# Designing a minibinder against a DUF2703 domain-containing protein

Let's begin with a threonine. It sits in a loop of our target, a DUF2703 domain-containing protein, where both contacting helices of an 82-residue minibinder converge.

Target: MKVRFFYSEDCPSHDEALERLRKVMGEEGIRDEIEVVRVDSSEDAEKLKFIGSPTLLINGRDIDPPTNPYYALTCRAYRLEDGRISPLPSETMIRKAIRKAAAEGS

Starting binder: SAFARLAELMANLHKLSEKEFRELLEVVKELLDGNSPNTVLEAIYQRMREVLKALPEEDKKAFAKRFNRLIAEVEKEIERRQ

Structure prediction before any mutation:
Amino acid sequence: MKVRFFYSEDCPSHDEALERLRKVMGEEGIRDEIEVVRVDSSEDAEKLKFIGSPTLLINGRDIDPPTNPYYALTCRAYRLEDGRISPLPSETMIRKAIRKAAAEGS
Amino acid sequence: SAFARLAELMANLHKLSEKEFRELLEVVKELLDGNSPNTVLEAIYQRMREVLKALPEEDKKAFAKRFNRLIAEVEKEIERRQ
Repeated sequence: MKVRFFYSEDCPSHDEALERLRKVMGEEGIRDEIEVVRVDSSEDAEKLKFIGSPTLLINGRDIDPPTNPYYALTCRAYRLEDGRISPLPSETMIRKAIRKAAAEGS
Repeated sequence: SAFARLAELMANLHKLSEKEFRELLEVVKELLDGNSPNTVLEAIYQRMREVLKALPEEDKKAFAKRFNRLIAEVEKEIERRQ
């Protein structure tokens, strides 16, 4: 399972998001490495199709795929399972994406 | 209205003085007094998208830095109210 974590320097709590990702991966028995990438310019955001910090890709698929993407260094707005808007993905959202990827690879 | 003032201050977010940035935070607090956190956050993210579309490339990084600080402060305030 290929796991990539993209962030911009100034978005709050990207460390917390990375810790959540590591925690959920551990709980699901996934030992693959996380490729951590800092996005430093709007040009790189466009090249990487980075829609805000943090962005988590599992096997190339965004854990919360955008409907109308824009590329920027700003914080991302995740819509959580309880309807809240947050710059951080929930553990539930991460776990769902991991389990989907694991099921597809078996 | 407070939403109109939010939009006005955000138009040049990267150029605000510290006093003006504090005013922006006070406007957000006023909005949170009368609206759900989601309503306020949706307005902030929608305005950010509008401003970024028109912003010169050289200003986008500075805007994002101030926007991300704004989000950090807004999230703190929402959490404080819970």

That threonine is Thr74. The binder's helix 3 also reaches target Tyr70, Arg79 and Ile85, while helix 4 meets target Asp10, Pro12, Cys75 and Pro87. Every structure and outcome here is a computed view of the interface, with nothing measured at the bench. Each design modifies the best so far, which we call the baseline.

## Asn38Val, Leu41Tyr, Glu42Gln, Ala72Leu

With these substitutions in place, predicted binding falls sharply. No reliable pose emerges, so we can only infer why: valine lacks the amide that suits Asn38 to the backbone of target Gly83 and Ile85, and glutamine cannot keep the salt bridge to target Arg79.

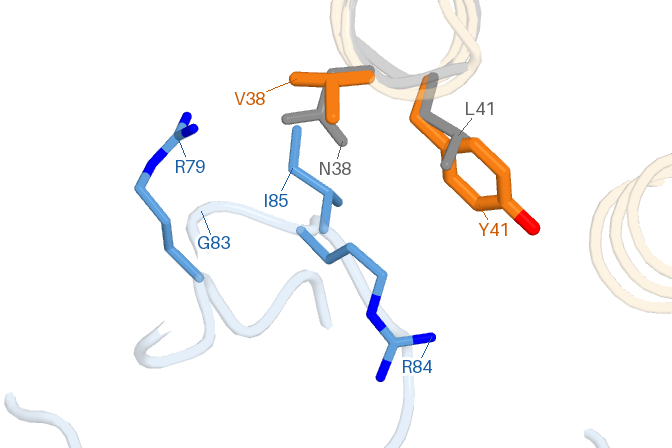
Asn38Val and Leu41Tyr overlaid on the earlier pose near target Arg79 and Ile85, with old side chains gray, new ones orange and target residues blue. Here and below, any dashes link polar atoms that lie close in one sampled model; some don't hold up in repeat predictions, and the text doesn't count them.

## Met48Ile, Leu52Lys, Lys61His, Ala72Leu

If we apply this set, binding is expected to drop steeply. In the baseline, Met48 rests against target Tyr70 and Thr74, and Lys61 hydrogen-bonds to target Asp40's backbone. The variant's placement is uncertain, and we cannot single out a cause.

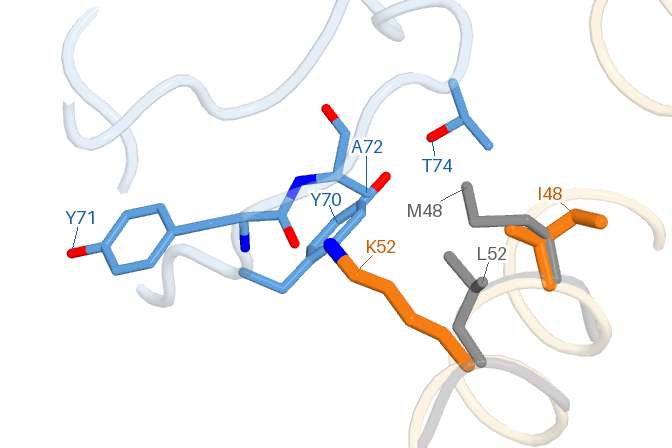
Leu52Lys and Met48Ile overlaid on the earlier pose beside target Tyr70 and Thr74.

## Leu52Asn, Asn68His

This pair renders the binder far less potent in the prediction, with no dependable pose. Leu52 only grazes the target, whereas binder Asn68 hydrogen-bonds to the backbone of target Leu73 and Cys75. A histidine ring may fit poorly there.

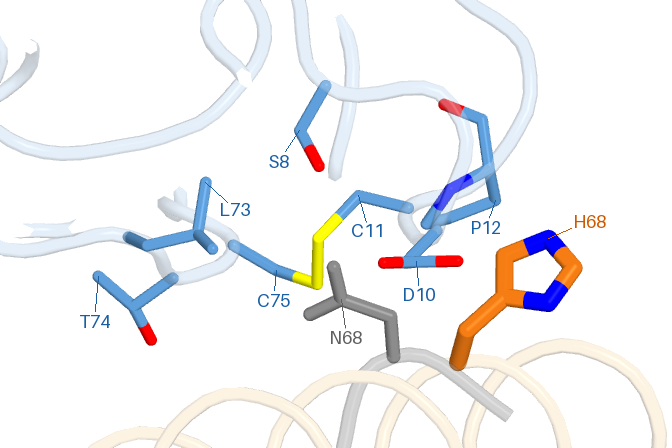
Asn68His among target Asp10, Leu73, Thr74 and Cys75.

## Tyr45Phe, Glu75Met

Tyr45Phe with Glu75Met on this target: a predicted improvement. Phe45 gives up a hydrogen bond to target Arg76's backbone and contact with target Ile85, but stays against target Arg76 and Ala77. Met75 touches target Pro87 as glutamate did, and an uncharged chain plausibly suits that ring better. Either could be responsible, and both enter the baseline.

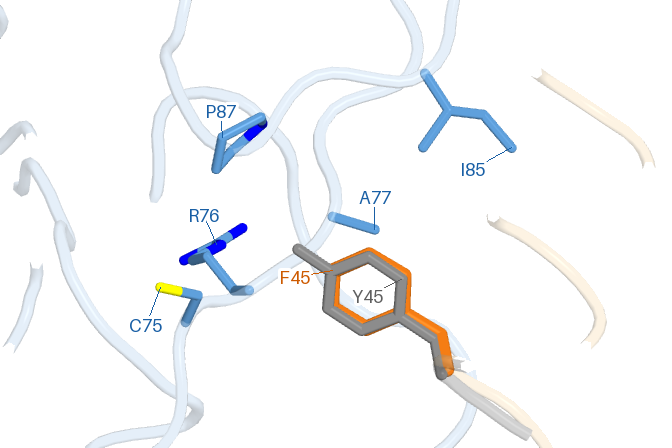
Tyr45Phe beside target Arg76, Ala77 and Ile85.

## Leu41Trp, Glu42Gln, Phe45Leu, Asn68Phe

When these are applied, modelled binding should weaken. Trp41 adds a hydrogen bond to target Ile85's backbone, and Phe68 touches more of the target. However, Phe68 loses asparagine's backbone bonds, Gln42 loses the salt bridge, and Leu45 leaves target Arg76. The extra contact apparently cannot compensate.

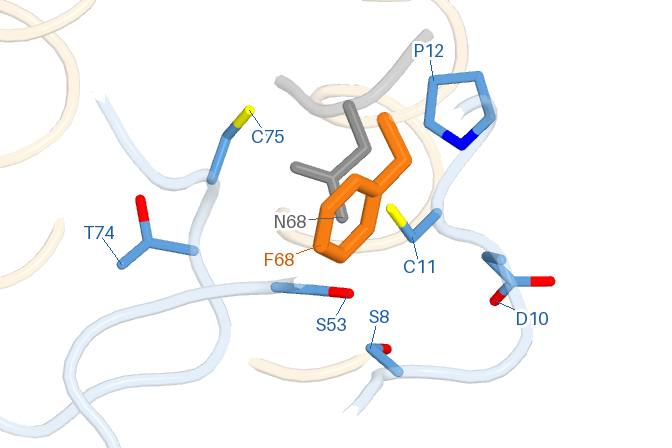
Asn68Phe among target Asp10, Pro12, Thr74 and Cys75.

## Leu52Tyr, Ala64Tyr, Lys65Glu, Phe67Ala

With this group in place, computed binding falls a long way, and the pose is unresolved. Tyr64 may crowd target Leu73 and Thr74, Ala67 removes a ring from that same threonine, and Glu65 could repel target Asp10.

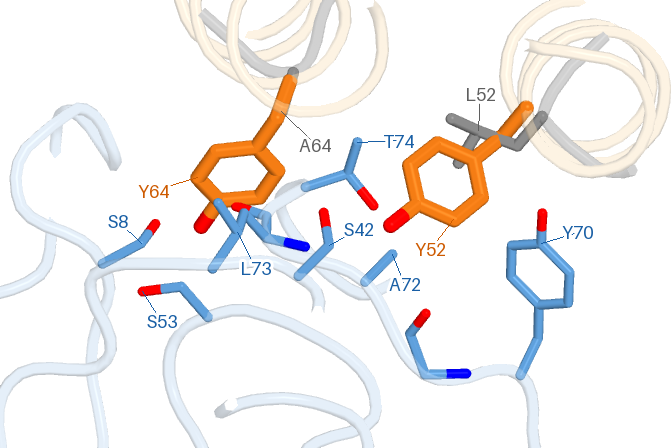
Ala64Tyr and Leu52Tyr overlaid on the earlier pose near target Tyr70, Leu73 and Thr74.

## Glu42Asn, Arg49His

If we make these substitutions, predicted binding goes down. His49 still meets target Tyr70, but the shorter, neutral Asn42 loses the salt bridge to target Arg79 and only brushes target Ile85. That makes position 42 the likelier cause.

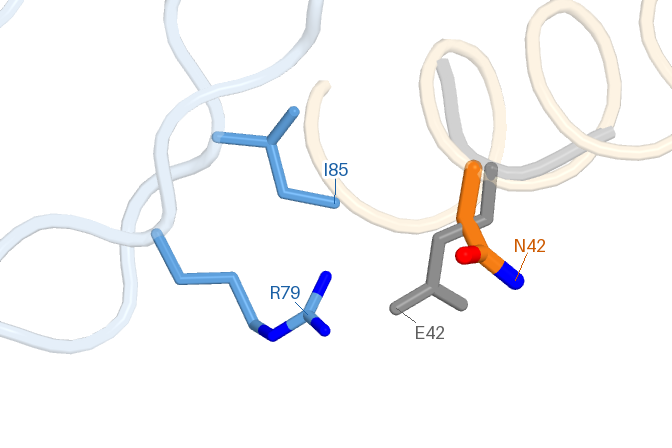
Glu42Asn beside target Arg79 and Ile85.

## Ile71Thr

Ile71Thr alone renders the binder much less potent, as modelled. The isoleucine, on helix 4, lies against target Cys75 and Pro87, and the variant cannot be placed reliably. Threonine is probably too small and polar for this patch.

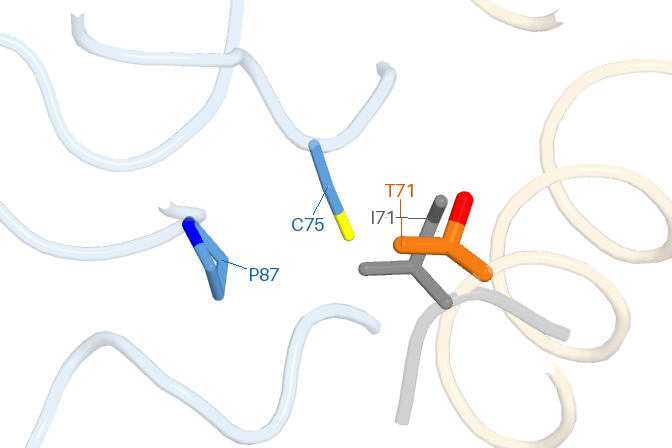
Ile71Thr beside target Cys75 and Pro87.

## Met48Asn

Met48Asn on this target: a computed gain. Where methionine simply touches target Thr74, asparagine keeps that contact and hydrogen-bonds to both target Tyr70 and Thr74. An amide seems well matched to these hydroxyl-bearing residues. Next door on helix 3, Arg49 gains a hydrogen bond to the target's own Asn68. We carry Met48Asn forward.

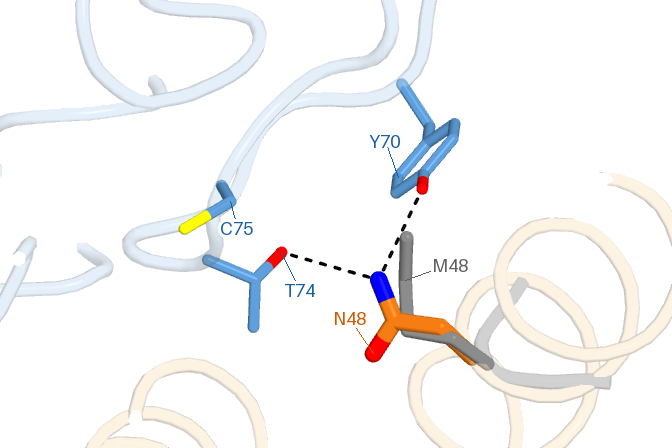
Met48Asn beside target Tyr70 and Thr74.

## Leu41Val, Glu42Asp, Asn48Arg, Arg49Glu

When these are applied, the predicted grip weakens greatly, leaving no trustworthy pose. Both side chains facing target Ile85 shorten, while added bulk at 48 and reversed charge at 49 probably disrupt the new hydrogen bonds.

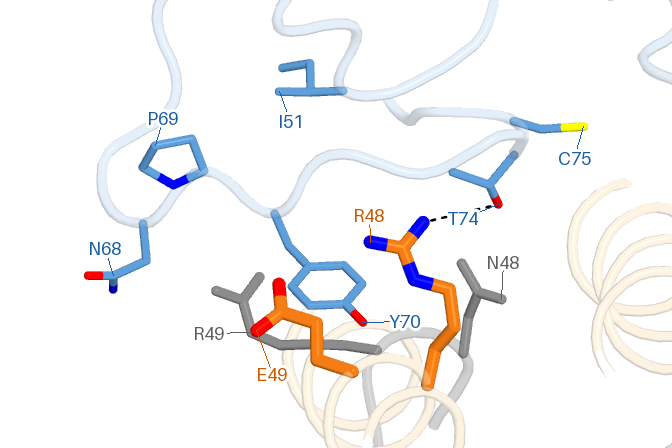
Asn48Arg and Arg49Glu near target Asn68, Tyr70 and Thr74.

## Asn38Trp, Ala72Arg

With this pair in place, modelled binding drops heavily. Arg72 gains a hydrogen bond to target Asp10's backbone, but Trp38 loses those to target Gly83 and Ile85. The binder shifts, perhaps to accommodate the bulk, and Phe45 leaves target Arg76 and Ala77.

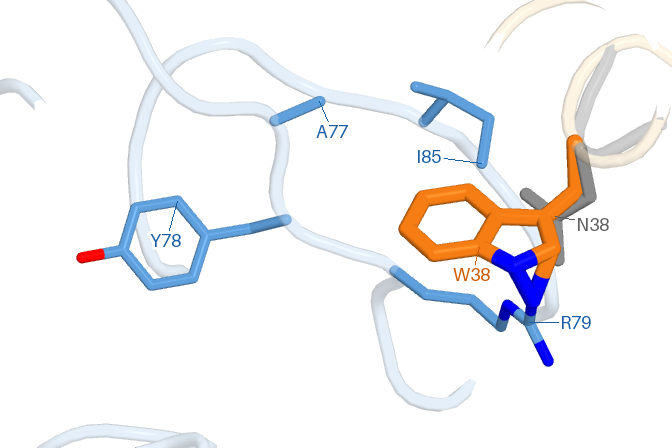
Asn38Trp near target Arg79 and Ile85, with the old binder overlaid on the new pose.

## Asn35Glu, Glu50Ile

If we introduce these, binding is expected to stay about level. Neither loop position 35 nor helix 3 position 50 holds a steady target contact, before or after. We keep the baseline.

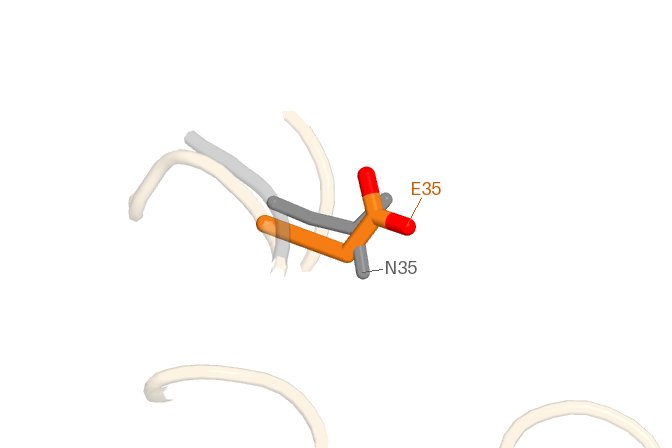
Asn35Glu, with no target residue near enough to draw.

## Asn38Asp, Arg49Gln

These substitutions render the binder less potent in the prediction. Asp38 keeps the backbone bond to target Ile85 but loses the one to target Gly83. Gln49 gives up arginine's bonds to target Asn68, and binder Asn48 loses its bond to target Tyr70. Either substitution could contribute.

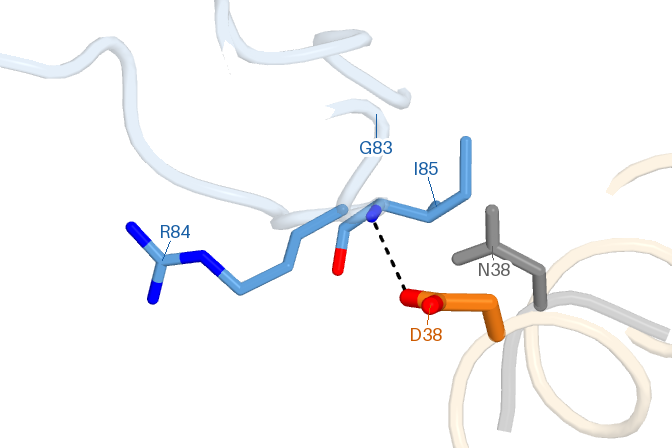
Asn38Asp beside target Gly83, Arg84 and Ile85.

## Asn48Ala, Ile71Lys

This pair on the target: a large predicted impairment, without a credible pose. Alanine cannot supply Asn48's hydrogen bonds, and lysine presumably brings unwelcome charge to target Cys75 and Pro87.

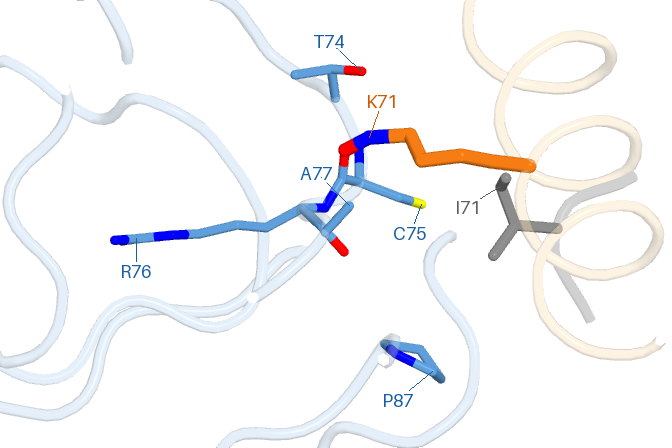
Ile71Lys near target Cys75 and Pro87.

## Leu41Thr, Glu57Asp, Lys60Arg, Ala64Arg

When this set is applied, computed binding should weaken severely. The docking is uncertain, but arginine may not fit where Ala64 meets target Leu73 and Thr74, and threonine may cover target Ile85 less well than leucine.

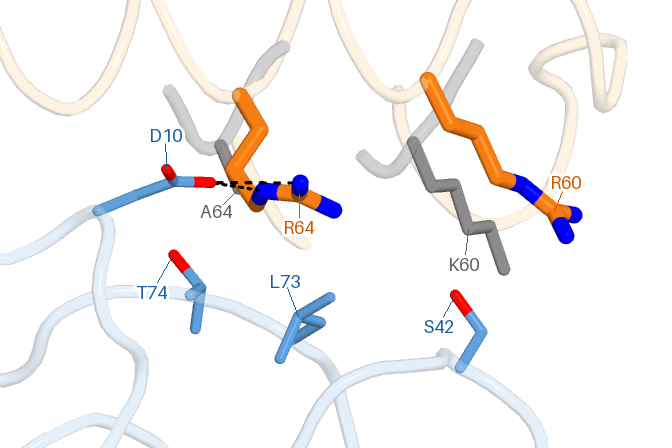
Ala64Arg and Lys60Arg near target Ser42, Leu73 and Thr74.

## Asn68Thr

With Asn68Thr in place, predicted binding falls steeply. Threonine touches target Asp10, Cys11 and Pro12 but loses the backbone bonds to target Leu73 and Cys75. Binder Asn48 and Arg49 lose contacts too, suggesting that this helix 4 amide helps seat both helices.

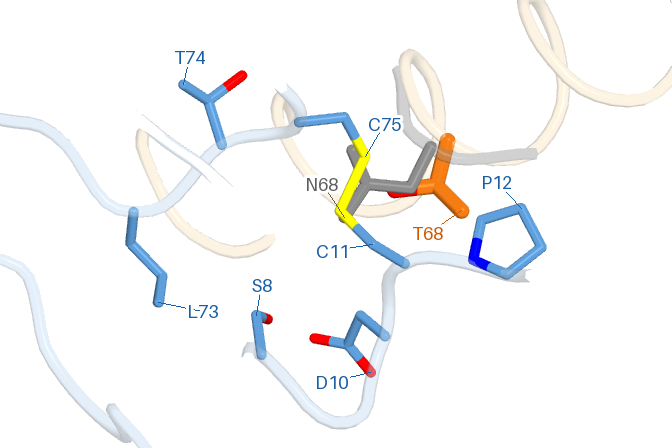
Asn68Thr among target Asp10, Pro12, Leu73 and Cys75.

## Leu24Phe, Gly34Glu, Gln46Ala, Lys53Gln

If we apply these, modelled binding goes up. None of these positions, on helices 2 and 3, steadily touches the target before or after, so the contacts do not explain the gain. All four join the baseline.

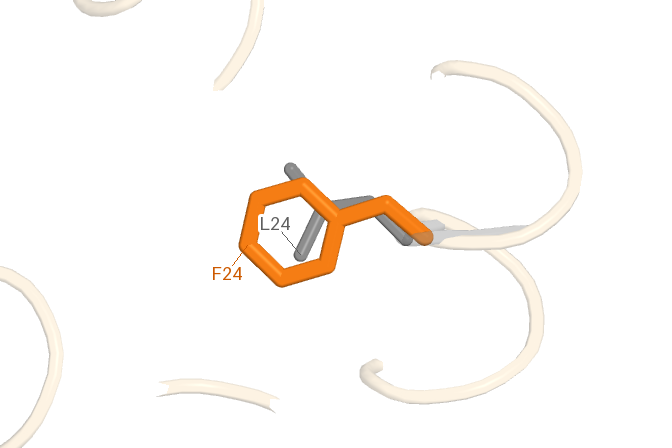
Leu24Phe, with no target residue near enough to draw.

## What this target wants

Our best design combines Leu24Phe, Gly34Glu, Tyr45Phe, Gln46Ala, Met48Asn, Lys53Gln and Glu75Met. It is predicted to bind far better than the start, with a confidently modelled interface.

Final binder: SAFARLAELMANLHKLSEKEFREFLEVVKELLDENSPNTVLEAIFARNREVLQALPEEDKKAFAKRFNRLIAEVMKEIERRQ

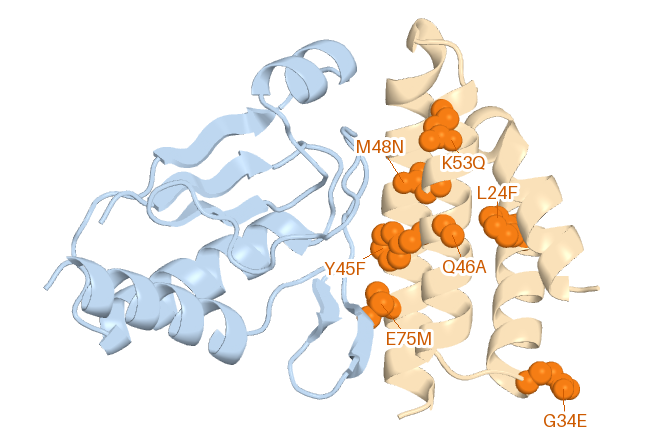
The final complex, with the target pale blue, the binder pale orange and substituted side chains as orange spheres.

The predictions favor compact amides that hydrogen-bond to the target's loops. Binder Asn68 engages the backbone on either side of target Thr74, Asn48 bridges that threonine and target Tyr70, and Asn38 holds the backbone of target Gly83 and Ile85. The evidence is cleanest at binder positions 48 and 68, which are each changed alone.

Around these, they favor nonpolar side chains, most clearly Ile71 against target Cys75 and Pro87. Grouped substitutions give more tentative support to Leu41 on target Ile85, Phe45 on target Arg76 and Ala77, Met75 on target Pro87, and a small Ala64 beside target Thr74. The same caution applies to the long, charged chains of Glu42, whose bridge to target Arg79 comes and goes between baselines, and Arg49, which reaches target Asn68.

They argue against polarity at binder position 71, bulk at 38 or 64, and trading the hydrogen bonds of binder Asn68 for a broader contact surface.